The target was a DUF4160 domain-containing protein from Planctomycetota.

Target sequence: MATVEAFAIAGLKIWFWSNDHEPPHFHAKRDGEWEVKMHFLFDPSEMVEVCWSKKRPSSRTLKDLTALADQHRAELLEQWESIHGI

Starting nanobody, numbered sequentially along the chain: EVQLLESGGGEVQPGGSLRLSCAASGFTFSDDAWSWYRQAPGKQREWVSHITPRGRTGYAESVKGRFTISRDNAKNTLYLQMSSLRAEDTAVYYCARLLLSLPGGPTVWGQGTLVTVKP

In silico complex, binder last:
């Protein structure tokens, strides 16, 4: 797995899997609480897919993830393609 | 102003084929991503396929091996070749163009074309 290079959010782990062939996405999690996939090529209203949740991610955190993904789509796509271009 | 127009929808028998087209007007930037989505009555819109600026393609698991996305950059046209169609493929199909050249660039949506697969 490779850490997302475009941005970071304190308290979250944000990464790509190297063997994932689904629509381009990264994962974000708060340890012990939740994990989401962020489909960064989707419209911002459709980016978030919850993988699992013991505690619901806050609306502010999801808004921040979505805004950063929207802002950095070209960078995110470049990293995703580099990882999966083997 | 960017406009997308889908065409090629219609009624088809199970196992049949259709080719959808999405014509773009208003710009010609080649560094965009293109996607097909679909929405069945009463369901959420779902991603079907995408093609990236470098020409990489991806497909939803439900359509892999049956659908092929392609683009003709000279004509600003996106295609979806659909084969081995099933009743569950019945939906309004939308194309979407994502402008990657500017941060926060808007997603551009077409108006949709109806595909009906009849028994």
């Amino acid at each position: 797995m490779a850490t997302v290079e475009a941005f970071a959010i304190a308290g979250l782990k944000i990464w790509f899997w190297s063997n994932d062939h689904e629509p381009p996405h990264f994962h974000a999690k708060r340890d012990g609480e939740w994990e989401v996939k962020m489909h960064f090529l989707f419209d911002p209203s459709e980016m978030v897919e919850v993988c699992w949740s013991k505690k619901r991610p806050s609306s502010r955190t999801l808004k921040d993830l979505t805004a950063l993904a929207d802002q950095h789509r070209a960078e995110l796509l470049e990293q995703w393609e580099s990882i999966h271009g083997i | 102003e960017v406009q997308l127009l889908e065409s090629g929808g219609g009624e088809v028998q199970p196992g049949g084929s259709l080719r959808l087209s999405c014509a773009a007007s208003g710009f010609t930037f080649s560094d965009d991503a293109w996607s097909w989505y679909r929405q069945a009555p009463g369901k959420q819109r779902e991603w079907v396929s995408h093609i990236t600026p470098r020409g990489r393609t991806g497909y939803a698991e439900s359509v892999k091996g049956r659908f092929t996305i392609s683009r003709d950059n000279a004509k600003n046209t996106l295609y979806l070749q659909m084969s081995s169609l099933r009743a569950e493929d019945t939906a309004v199909y939308y194309c979407a163009r994502l402008l990657l050249s500017l941060p926060g660039g808007p997603t551009v949506w077409g108006q949709g074309t109806l595909v009906t697969v009849k028994p």

Every structure and binding outcome described here came from prediction rather than measurement.

The first variant changed binder Thr52 to Leu in CDR2 and Thr107 to Leu in CDR3. Neither threonine had assignable contacts, because the starting design lacked a reliable pose. Computed binding rose sharply, and both substitutions were kept. Leu52 lay against target Leu77 and Leu107 against target Asp43. The added nonpolar surface probably helped seat the binder, although the two contributions could not be separated.

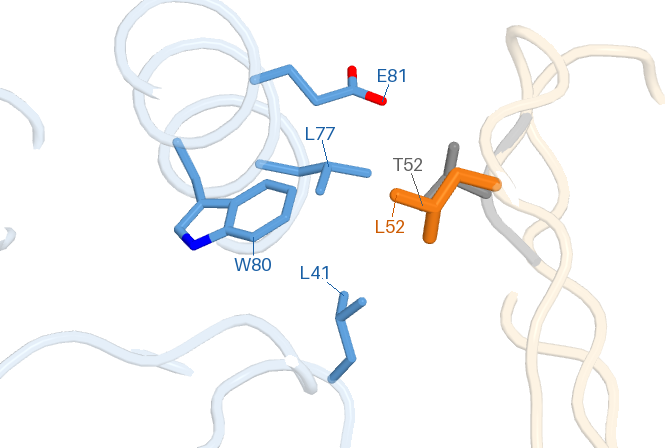
Thr52 to Leu, with the old side chain gray, the new one orange, and target Leu41, Leu77, Trp80 and Glu81 blue. In every panel, a dashed line is a polar contact in that particular model; the description keeps to bonds found in a majority of the models.

Leu52 to Phe and Gly105 to Asp replaced the leucine on target Leu77 and a glycine whose backbone hydrogen-bonded to target Arg73. The calculation strongly disfavored the pair. No dependable pose emerged, perhaps because the ring was too bulky or CDR3 needed glycine's flexibility.

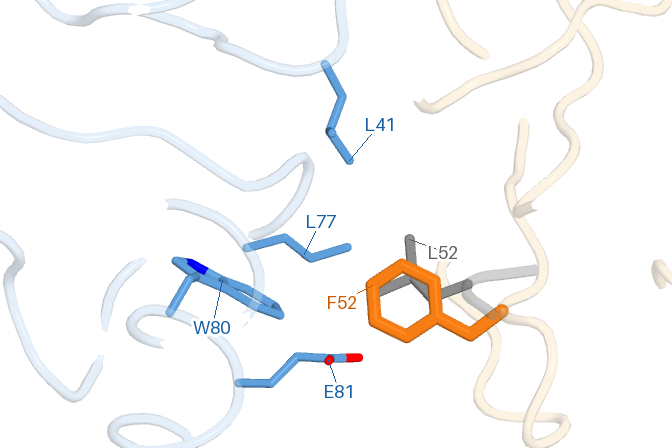
Leu52 to Phe, overlaid on the earlier pose with target Leu41, Leu77, Trp80 and Glu81.

The same two contacts were involved in Leu52 to Arg and Gly105 to Gln. This variant was predicted to bind far more weakly and could not be placed reliably. A charge among nonpolar target residues, or again the loss of glycine, may have been responsible.

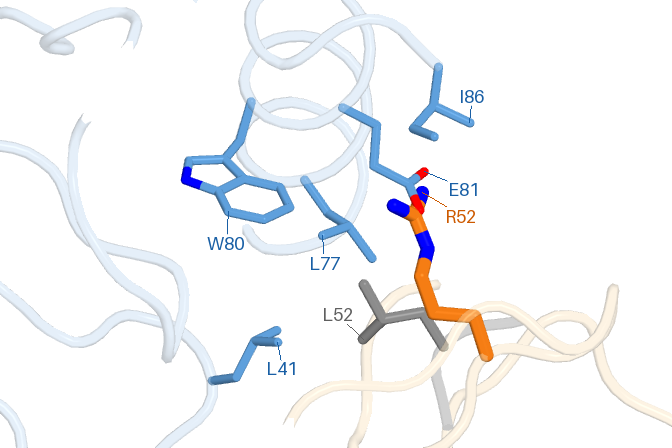
Leu52 to Arg, overlaid on the earlier pose with target Leu41, Leu77, Trp80 and Glu81.

Arg56 to Leu came with Pro103 to Gly. The CDR2 arginine had formed a salt bridge with target Glu22 and rested on Trp80 and Ile86, while the proline grazed target Gln71. Computed binding went down. Leu56 kept the nonpolar contacts but not the bridge, and binder His50 lost its hydrogen bond to Glu22, suggesting that this carboxylate needed polar partners.

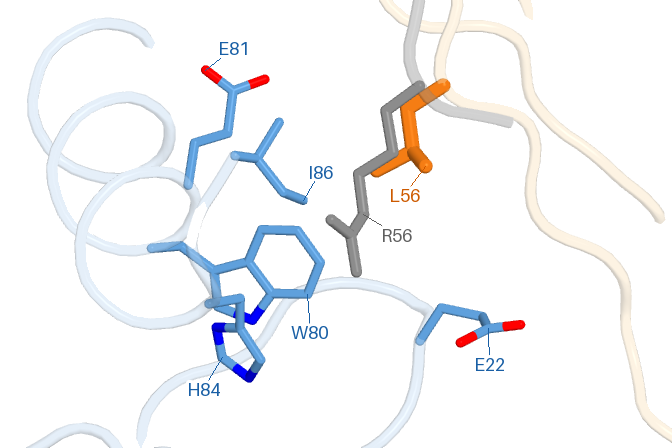
Arg56 to Leu beside target Glu22, Trp80 and Ile86.

Gly104 to Arg and Leu107 to Pro altered a glycine that brushed target Asp70 and Gln71 and the leucine on target Asp43. The combination was predicted to be harmful. Arg104 formed a salt bridge with Asp70 but approached the like charge of target Arg73, and Pro107 scarcely reached Asp43. Repulsion or lost packing may have outweighed the contacts CDR3 gained.

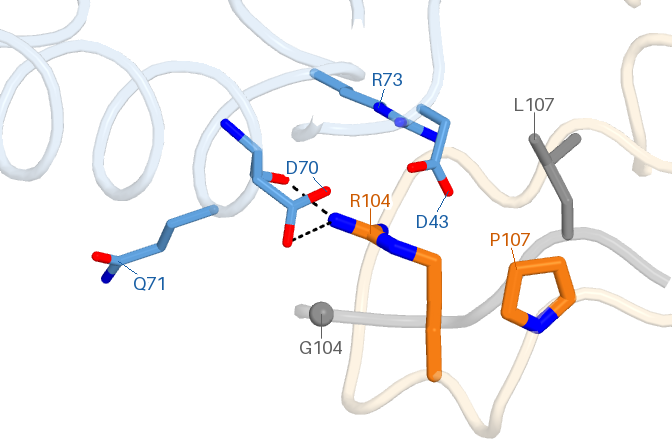
Gly104 to Arg and Leu107 to Pro near target Asp43, Asp70 and Arg73, with the old binder overlaid on the new pose.

Leu100 to Asp and Gly104 to Glu replaced a CDR3 leucine lying against target Arg73 and the glycine near target Asp70. Computed binding fell steeply, leaving no trustworthy pose. Although acids might seem suited to Arg73, they plausibly cost nonpolar packing and repelled Asp70.

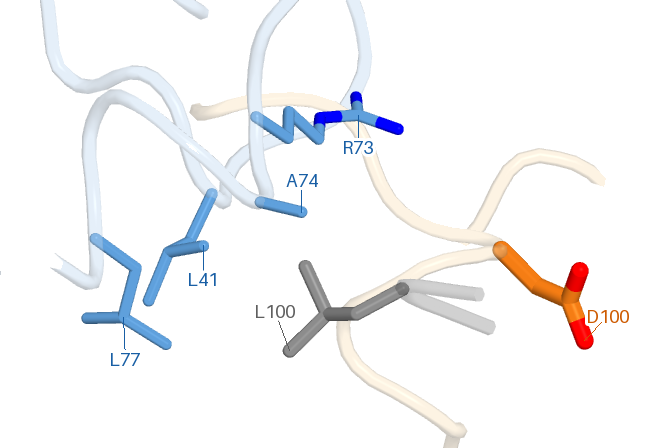
Leu100 to Asp, overlaid on the earlier pose with target Leu41, Arg73, Ala74 and Leu77.

Thr57 to Ile changed a CDR2 residue that skimmed target Glu22, and Leu99 to Pro a CDR3 residue with no steady contact. The calculation favored this variant, which became the best design so far. Neither new residue gained contacts, but the backbones of binder Gly105 and Leu107 formed hydrogen bonds to target Asp70 and Asp43, respectively, while Leu52 eased away from target Leu77. The benefit was probably indirect, perhaps through loop shape.

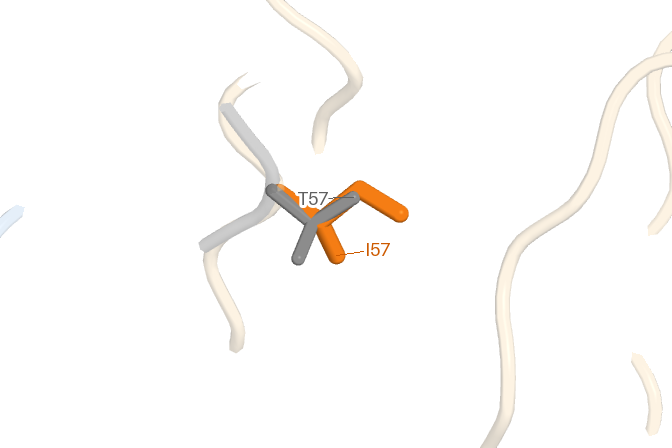
Thr57 to Ile, with no target residue close enough to be drawn.

Gly58 to Tyr was paired with Leu98 to Glu. The glycine had lightly touched target Glu22, and the leucine had leaned on target Leu41 and Arg73. The pair was predicted to be very harmful. No credible pose remained, possibly because tyrosine crowded the Glu22 loop or glutamate buried a charge against Leu41.

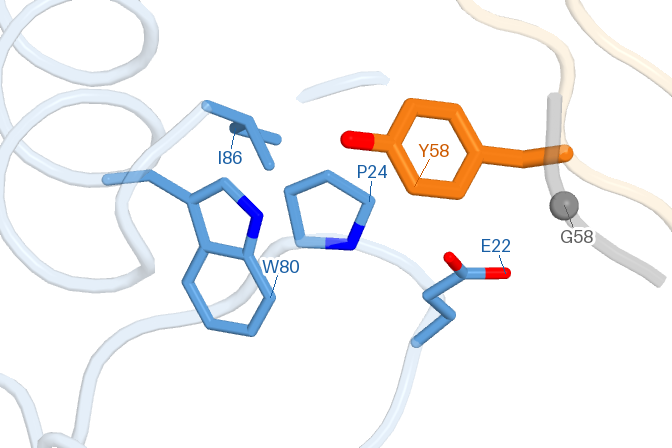
Gly58 to Tyr with target Glu22, Pro24, Trp80 and Ile86.

Next came Leu52 to Glu and Gly104 to Pro. The leucine now sat loosely among target Pro24, Leu41, Leu77, Trp80 and Glu81, and the glycine shared a backbone hydrogen bond with target Asp70. Predicted binding was far weaker, with no settled pose. An acid likely suited that mostly nonpolar patch poorly, and proline, which restricts the backbone and lacks an amide hydrogen, may have disturbed CDR3.

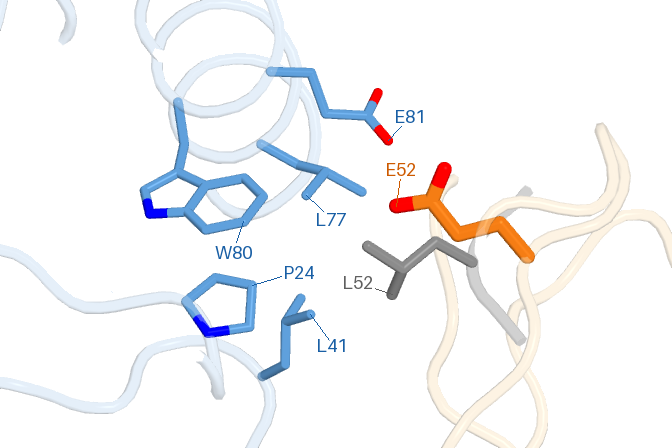
Leu52 to Glu, overlaid on the earlier pose with target Pro24, Leu41, Leu77, Trp80 and Glu81.

Arg56 to Tyr and Gly105 to Pro replaced the arginine engaging target Glu22 and Trp80 and the glycine bonded to target Asp70 and Arg73. The calculation disfavored them. Tyr56 touched target Glu22 and Ile86 without a salt bridge, and binder positions 104, 105 and 107 lost their backbone hydrogen bonds. Either loss could explain the decline.

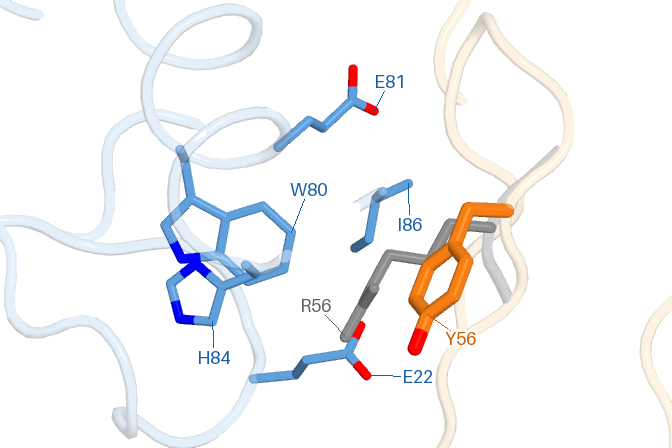
Arg56 to Tyr near target Glu22, Trp80 and Ile86.

Arg56 to Ile and Gly104 to Tyr exchanged the same arginine and the other glycine bonded to target Asp70. Computed binding dropped sharply. Ile56 met target Ile86 and Tyr104 met target Ala74, but this packing apparently could not replace the salt bridge and the CDR3 hydrogen bonds to target Asp70 and Asp43.

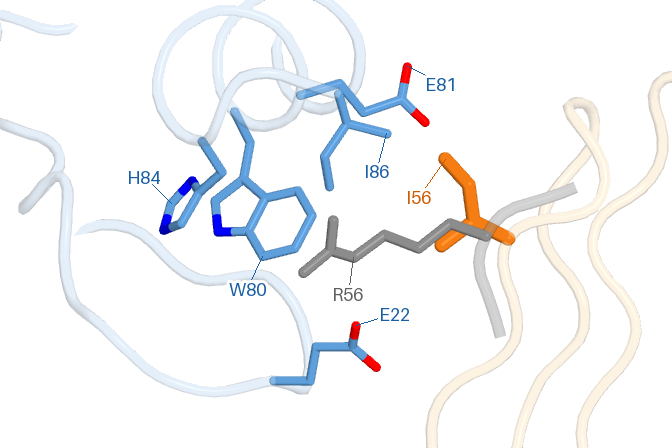
Arg56 to Ile with target Glu22, Trp80 and Ile86.

Ala33 to Val enlarged a CDR1 residue with no steady contact, while Pro53 to Thr replaced a CDR2 residue resting on target Leu77. The variant was predicted to bind more tightly, and both substitutions were carried forward. Val33 reached target Leu41, whereas Thr53 only grazed Leu77 and Glu81. Binder Arg54 gained contacts with target Glu81 and Ile86, although CDR3 lost three backbone hydrogen bonds. Better nonpolar filling, a freer CDR2 or both may have helped.

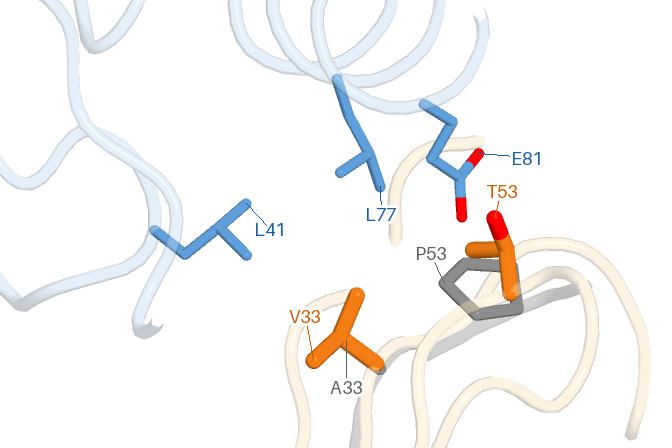
Pro53 to Thr and Ala33 to Val beside target Leu41, Leu77 and Glu81.

Arg54 to Lys accompanied Gly58 to Ser. The arginine had formed a salt bridge with target Glu81 and a hydrogen bond to the Ile86 backbone, and the glycine lay near target Glu22. Computed binding went down. Lys54 kept the bridge but lost Ile86, while Ser58 hydrogen-bonded to Glu22 as binder Trp47 and His50 lost their packing there. Preserving charge and adding a bond apparently did not offset these losses.

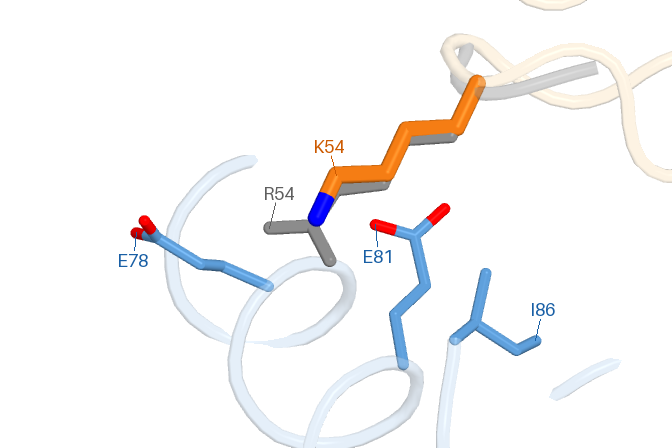
Arg54 to Lys near target Glu78, Glu81 and Ile86.

Leu52 to His and Arg56 to Asn changed two residues lying on target Trp80, with the arginine also engaging target Glu22, Ile86 and the His84 backbone. The calculation strongly disfavored this variant. The pose shifted, bringing His52 to target Leu77 and Asn56 to target Glu81, and framework contacts with target Phe42 and Glu46 were lost. The original pair may therefore have helped orient the binder.

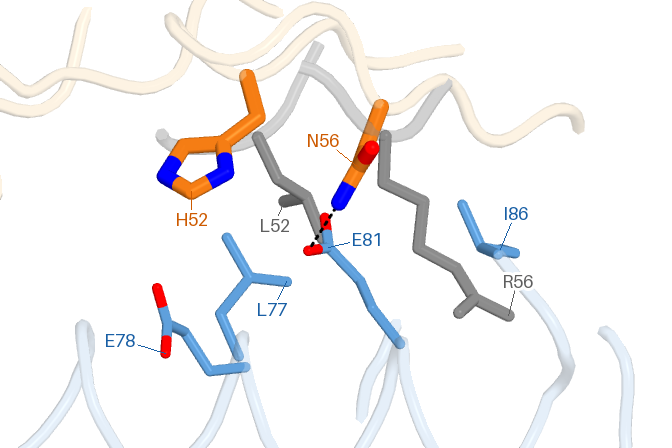
Arg56 to Asn and Leu52 to His near target Leu77, Glu78, Glu81 and Ile86, with the old binder overlaid on the new pose.

Arg54 to Lys and Arg56 to Gly replaced the arginines paired with target Glu81 and Glu22, respectively. Binding was predicted to weaken. Lys54 retained only its salt bridge and Gly56 made no steady contact, which suggested that arginine's reach and hydrogen bonding mattered here.

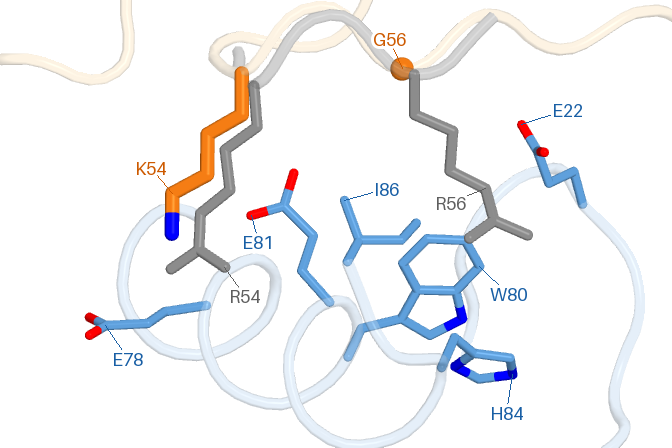
Arg54 to Lys and Arg56 to Gly with target Glu22, Trp80, Glu81 and Ile86.

His50 to Leu and Arg56 to Tyr altered two partners of target Glu22, of which the histidine also touched target Pro23 and Pro24. The substitutions were predicted to be harmful. Leu50 turned to target Leu41, and Tyr56 to target Pro23, Pro24 and Trp80. Neither engaged Glu22, a likely cost despite new polar contacts from the framework.

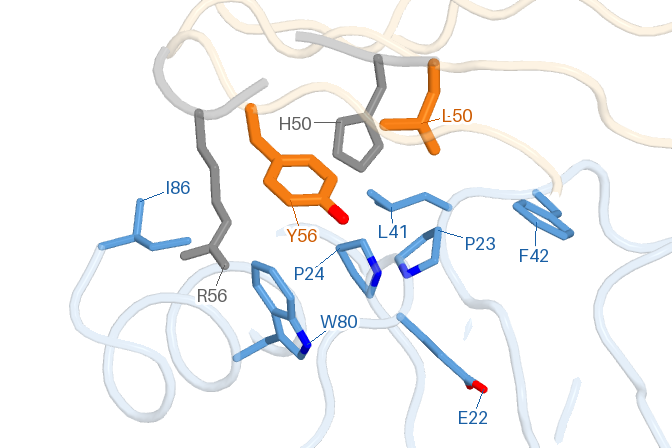
Arg56 to Tyr and His50 to Leu among target Glu22, Pro23, Pro24, Leu41 and Trp80.

Thr53 to Ala and Leu100 to Val shortened a residue brushing target Leu77 and Glu81 and another lying on target Arg73. Computed binding declined. Ala53 had no steady contact, and Val100 only skimmed target Leu41, Ala74 and Leu77, so the smaller side chains probably left the interface underfilled.

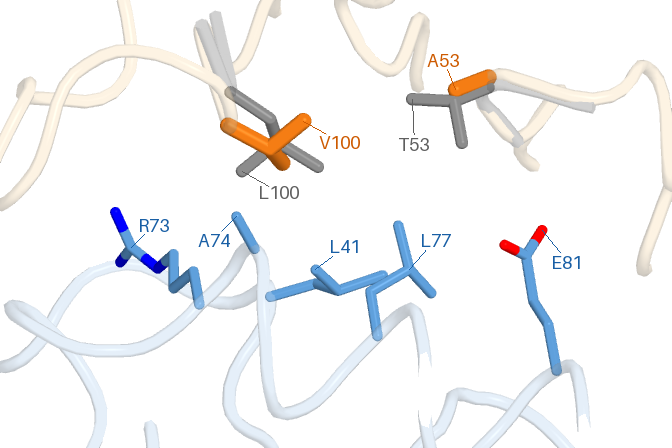
Leu100 to Val and Thr53 to Ala near target Leu41, Arg73, Leu77 and Glu81.

Arg54 to His and Leu107 to Lys replaced the arginine on target Glu81 and Ile86 and the leucine on target Phe42 and Asp43. The calculation disfavored the pair. His54 hardly reached Glu81, and Lys107 traded its packing for a hydrogen bond to the backbone of target Leu41. New bonds from binder Arg45 and Trp109 to Asp43 seemingly did not compensate.

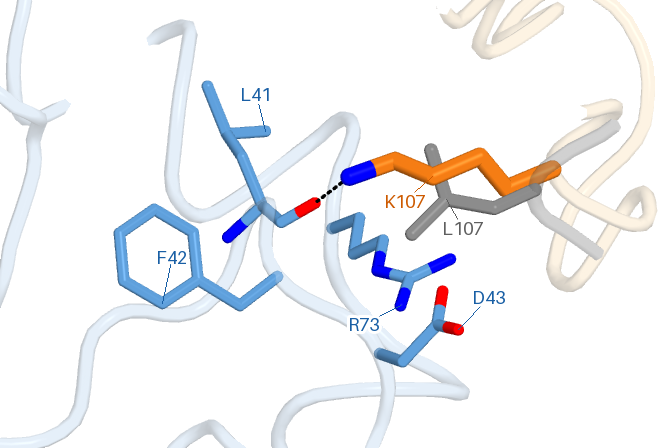
Leu107 to Lys beside target Leu41, Phe42, Asp43 and Arg73.

The best design overall combined Ala33 to Val, Thr52 to Leu, Pro53 to Thr, Thr57 to Ile, Leu99 to Pro and Thr107 to Leu. It had a confidently modelled interface and was predicted to bind far more tightly than the start.

Its sequence was: EVQLLESGGGEVQPGGSLRLSCAASGFTFSDDVWSWYRQAPGKQREWVSHILTRGRIGYAESVKGRFTISRDNAKNTLYLQMSSLRAEDTAVYYCARLPLSLPGGPLVWGQGTLVTVKP

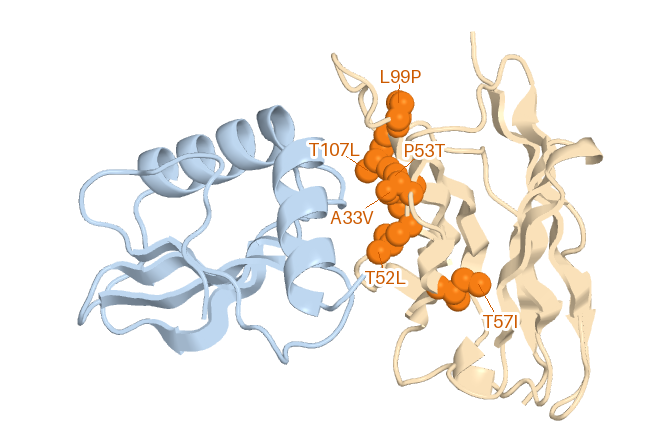
The whole final complex, with the target pale blue, the binder pale orange and the side chains that differ from the start as orange spheres.

Against this target, the predictions favored aliphatic side chains on the binder: Val33 and Leu98 on target Leu41, Leu52 near target Leu77 and Trp80, Leu100 along target Arg73, and Leu107 on target Phe42 and Asp43. They also favored polar partners for the target's acids, with binder His50 and Arg56 at Glu22 and Arg54 at Glu81, both arginines reaching the target backbone as well. Framework Tyr37 and Trp47 covered target Phe42, and Arg45 paired with target Glu46, although these positions were never varied.

The calculation disfavored variants that put charged or aromatic residues at binder position 52, placed acids at 98 or 100, or replaced Arg54, Arg56, Leu107 or the glycines at 58, 104 and 105. Because substitutions always came in pairs, each single-position preference remained an inference, with the most repeated support for keeping arginine at 56.